Client: The target is a DUF5615 domain-containing protein from Acidobacteriota: MRLLLDECVPKRLKQELLGHETKTVQDMGWAGITNGALLRLADGQFDALLTVDQGIEYQQNLSGLRIGVVVMRAPSNDVDDLRPLLPDVEQALAQVRPGEIAHV

The starting nanobody, numbered sequentially, is: QVQLAESGGGLVQPGGSLRLSCSASGGFSRLRYMGWYRQAPGKQRELVASIALRGGGITNYADSVKGRFTISRDNVEKRVYLEMNNLKPEDTAVYYCNAADRDVLYWGQGTQVTVSS

Consultant: All structures and binding effects here are computed, not measured.

Client: With I58F, N98Q and D101V, does the binder become less sticky?

Consultant: Yes, it is predicted to be less sticky. Neither design docks reliably, so contacts cannot explain these CDR2 and CDR3 substitutions.

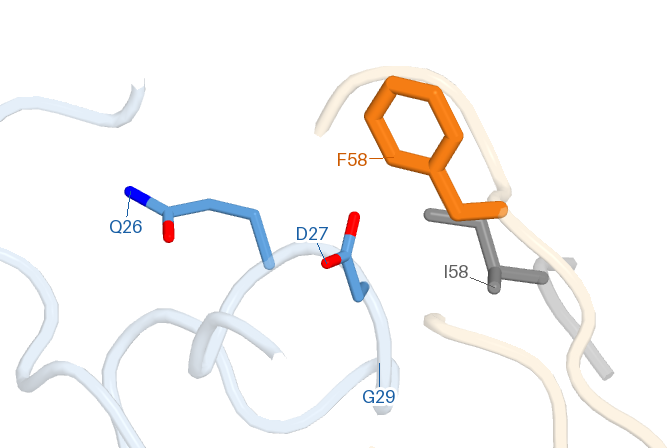
I58F near target Q26, D27 and G29, with the old side chain gray, the new orange and target residues blue. In every panel, a dashed line is a polar contact in that particular model; the text goes by what most predictions agree on, which may be fewer bonds.

Client: I need something at least as good as the start. Does R32Y with G55Y clear that bar?

Consultant: Yes, it roughly matches it in prediction. These tyrosines in CDR1 and CDR2 leave the binding position unresolved.

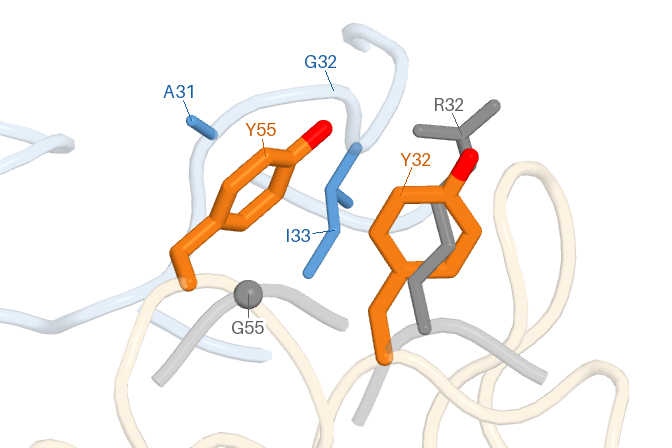
R32Y and G55Y near target A31, G32 and I33.

Client: Is G55Y with D101T enhancing, neutral or detrimental for affinity?

Consultant: Detrimental, as modelled. Without dependable docking, the cause is unclear.

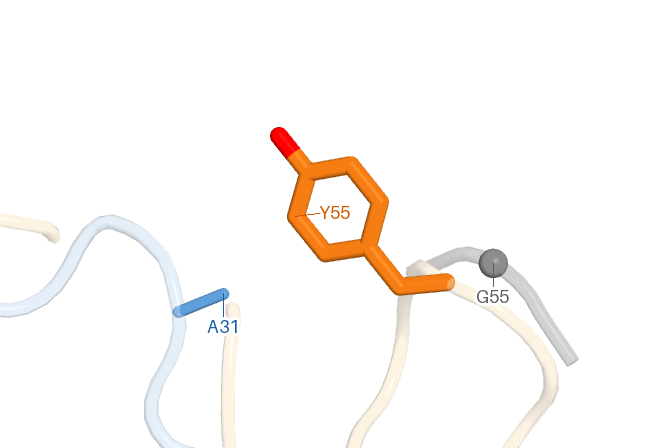
G55Y near target A31.

Client: How do R32Y and A100V affect target recognition?

Consultant: Predicted recognition is essentially unchanged. Despite the larger hydrophobic residue in CDR3, the nanobody remains unsettled.

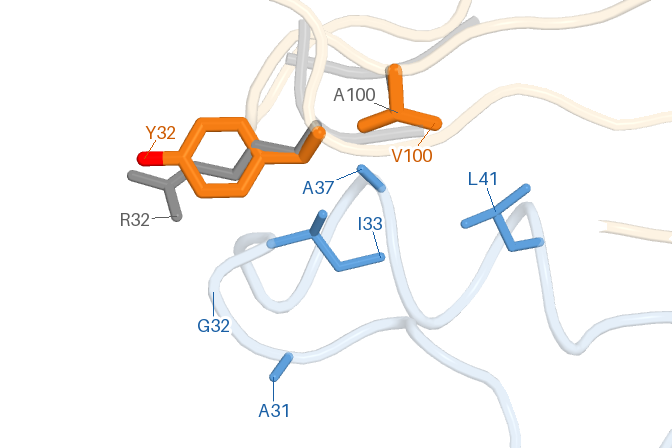
R32Y and A100V near target I33, A37 and L41.

Client: Do G57D and A100V make it less sticky?

Consultant: No, it is predicted to be far stickier, and becomes the best design so far. A defined interface appears, with binder V100 against target I33, a natural hydrophobic pairing. D57 in CDR2 makes no lasting contact, but may shape its loop. Valine did not suffice alongside R32Y, so neither substitution gets sole credit.

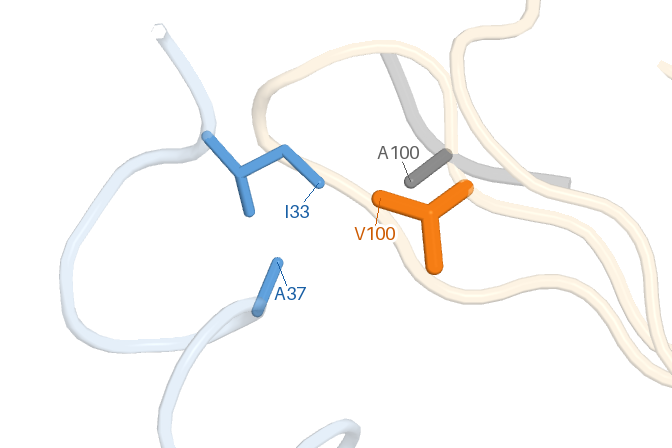
A100V near target I33 and A37.

Client: Does adding R32I, R54K and L105K at least match that design?

Consultant: No, it is predicted to fall far short, and reliable docking is lost. Binder R32 hydrogen-bonded to target A31's backbone, which an isoleucine side chain cannot do. L105 lay against target R40, where lysine might be repelled. R54 only grazed target G29.

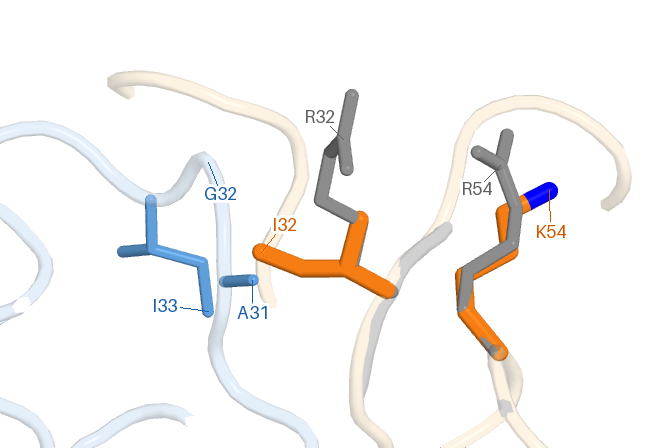
R32I and R54K laid onto the earlier pose, near target A31, G32 and I33.

Client: How would you classify Y33D, R54Y and I58Y?

Consultant: Strongly detrimental to predicted affinity, with no settled interface. Binder Y33 rested against target W30 and L41, a hydrophobic patch that probably suits aspartate poorly. Tyrosines also replace binder I58, which met target M28, and the peripheral R54, so the blame cannot be assigned.

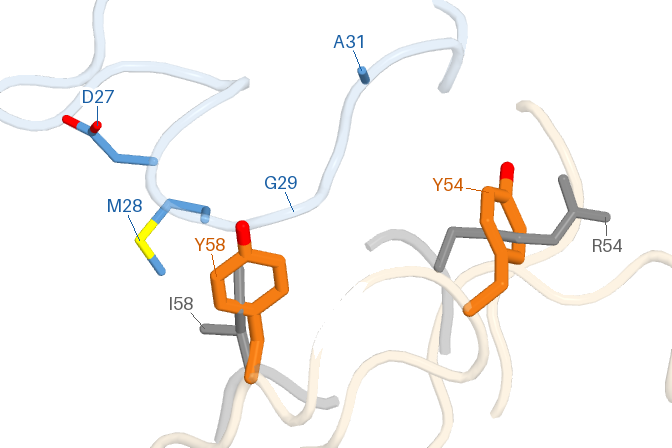
I58Y and R54Y laid onto the earlier pose, near target M28, G29 and A31.

Client: What happens to recognition with Y33R, R102T and L105I?

Consultant: Predicted recognition suffers greatly, and docking becomes uncertain. The ring facing target W30 and L41 goes, as does binder R102, which hydrogen-bonded to target G32 and T34. Isoleucine also reshapes the side chain beside target R40. Any of these could contribute.

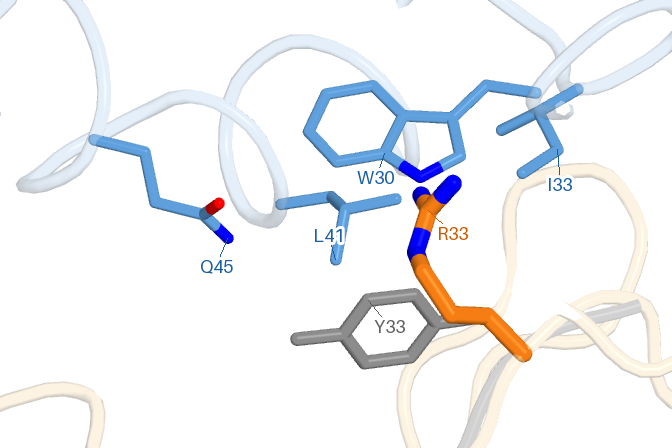
Y33R laid onto the earlier pose, near target W30, L41 and Q45.

Client: Is the binder less sticky with A52P and D101E?

Consultant: Yes, much less in prediction, with no trustworthy placement. Binder A52 sat against target G29, where proline could crowd the fit or distort CDR2. D101 had no persistent contact, though an indirect effect remains possible.

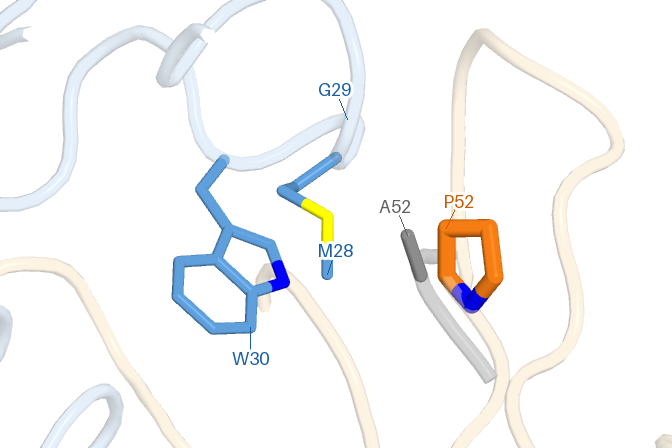
A52P laid onto the earlier pose, near target M28, G29 and W30.

Client: Do R54K and R102P clear the bar of the best design so far?

Consultant: No, the mutant is predicted to fall well short and no longer docks convincingly. Binder R102 used its backbone to hydrogen-bond with target T34, and proline lacks an amide hydrogen to donate. That seems likelier to matter than the conservative change at peripheral R54.

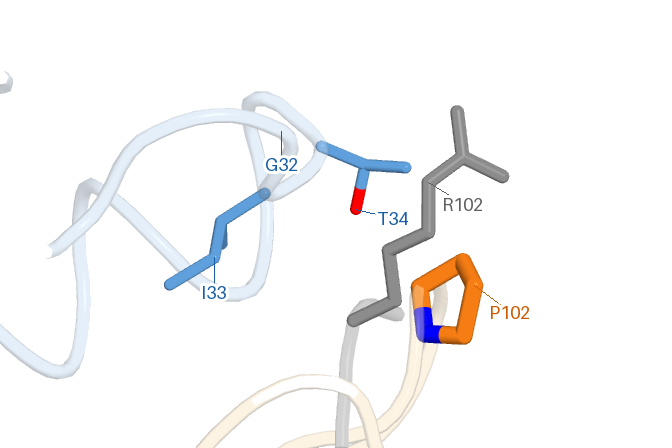
R102P near target G32, I33 and T34.

Client: Are R32Q, V100L and R102H enhancing, neutral or detrimental?

Consultant: About neutral for computed affinity, so they are not kept. Binder Q32 and H102 only brush the target, giving up the arginines' hydrogen bonds, and L105 leaves target R40. Possibly compensating, L100 reaches target A37 as well as I33, while binder I58 and N60 gain contacts with target G29 and M28, respectively.

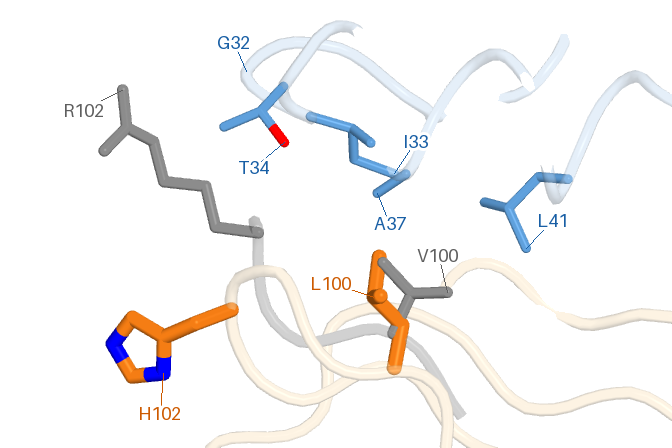
V100L and R102H near target I33, T34 and A37.

Client: How do G55Y and V104D affect recognition?

Consultant: Predicted recognition improves, making this the best design so far. Binder Y55 lies against target A31, where glycine made no lasting contact. V104 skimmed target A37; D104 also skims R40, whose charge may suit it. Binder Y33 gains a hydrogen bond to target Q45. G55Y brought no gain in earlier combinations, so it may need an established interface.

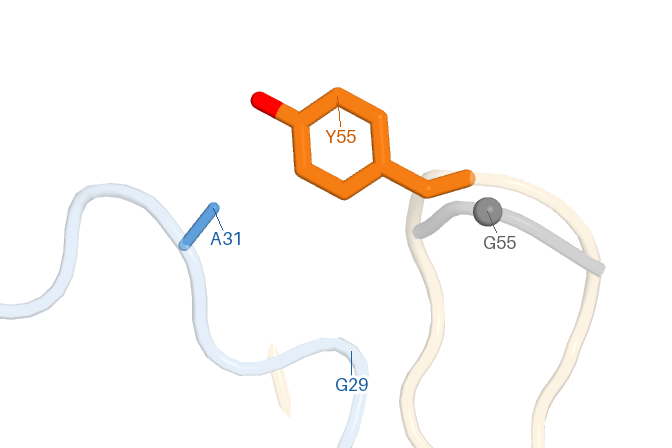
G55Y near target G29 and A31.

Client: Do R32T, Y33W and A52G reduce stickiness?

Consultant: Yes, sharply, as modelled. Binder W33 still covers target W30 and L41 but loses tyrosine's hydrogen bond to Q45. T32 loses the bond to target A31, G52 scarcely reaches target G29, and binder I58 leaves target M28. A few new contacts elsewhere apparently cannot compensate.

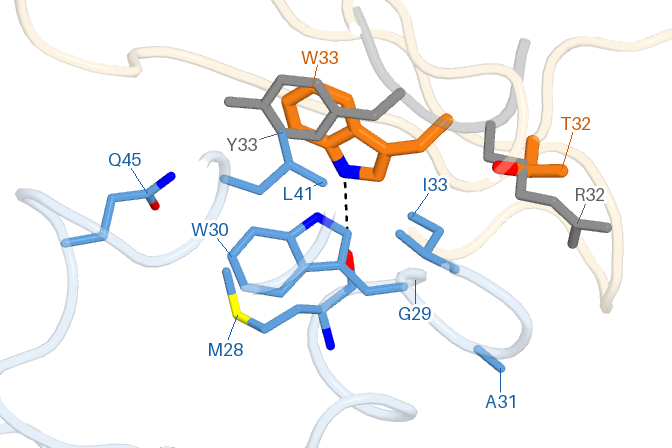
Y33W and R32T near target W30, A31, I33 and Q45.

Client: Does the R32Y, R54V and D101T mutant at least equal the best design so far?

Consultant: Yes, it is predicted to surpass it, and takes its place. Binder Y32 keeps arginine's contact with target G32 and I33. Its bond to target A31's backbone goes, but binder Y55 now supplies one, and L105 gains target L41. Position 54 stays out of steady contact, and T101 only grazes target I33 and A37. The gain may come from a better overall fit.

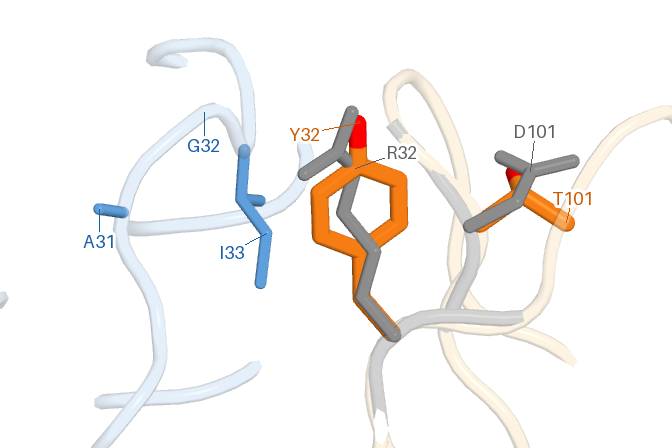
R32Y and D101T near target A31, G32 and I33.

Client: How would you classify F28N with R30I?

Consultant: Neutral in prediction, and not carried forward. Neither CDR1 position engages the target consistently before or after, which probably explains the tolerance.

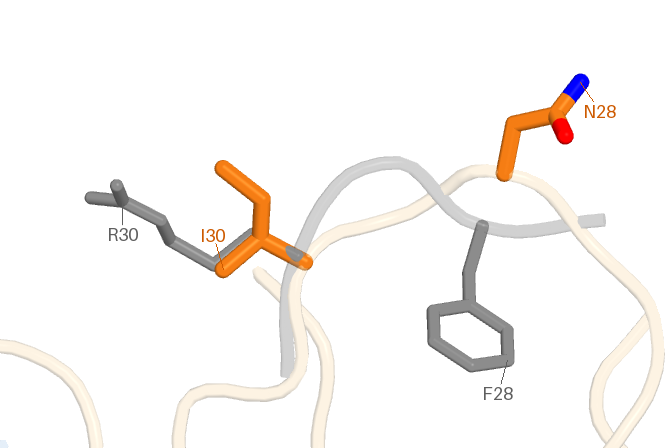
F28N and R30I, with no target residue close enough to draw.

Client: What do Y32H and V100A do to recognition?

Consultant: Predicted recognition suffers badly. Binder H32 keeps target I33 but loses G32, while A100 gives up valine's contacts with I33 and L41. Binder Y55 loses its hydrogen bond, and L105 leaves target L41. The smaller side chains probably loosen the whole patch.

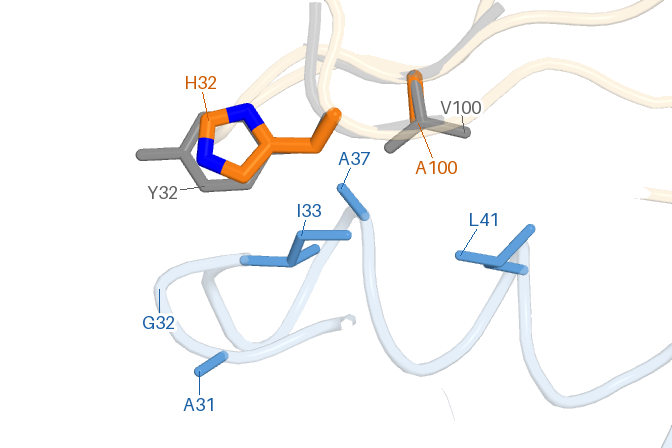
Y32H and V100A near target G32, I33 and L41.

Client: Which design is best overall?

Consultant: The one carrying R32Y, R54V, G55Y, G57D, A100V, D101T and V104D, with a confidently modelled interface and far better predicted binding than the start: QVQLAESGGGLVQPGGSLRLSCSASGGFSRLYYMGWYRQAPGKQRELVASIALVYGDITNYADSVKGRFTISRDNVEKRVYLEMNNLKPEDTAVYYCNAVTRDDLYWGQGTQVTVSS

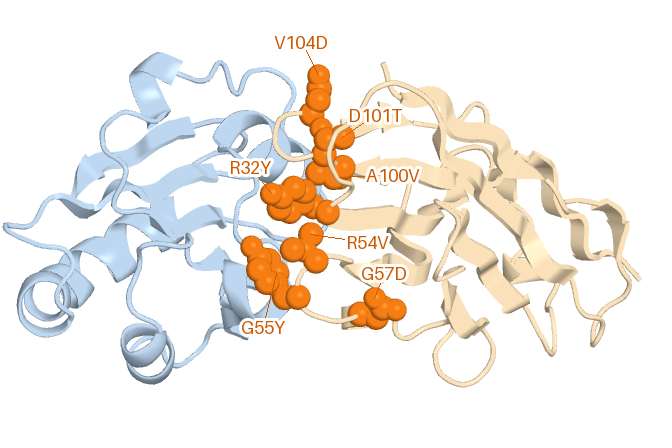
The final complex, with the target pale blue, the binder pale orange and substituted side chains as orange spheres.

Client: What does this target want from a binder?

Consultant: The predictions favor hydrophobic cover for the target's loop from G29 to T34 and its helical L41. That means valine, or possibly leucine, at binder position 100 against target I33, and leucine at 105 against target R40 and L41. Tyrosine suits binder positions 32, 33 and 55, facing target I33, W30 and A31, respectively. Binder A52 fits target G29, and I58 meets target M28.

Hydrogen bonds complete the modelled interface: binder Y55 to target A31, the R102 backbone and D103 to target T34, the L105 backbone to target R40, Y33 and framework Y37 to target Q45, and framework Q44 to target R66.

The predictions argue against charge at binder positions 33 and 105, proline at 52 or 102, and shrinking 52 or 100. Because the substitutions came in groups, these single-position preferences remain inferences.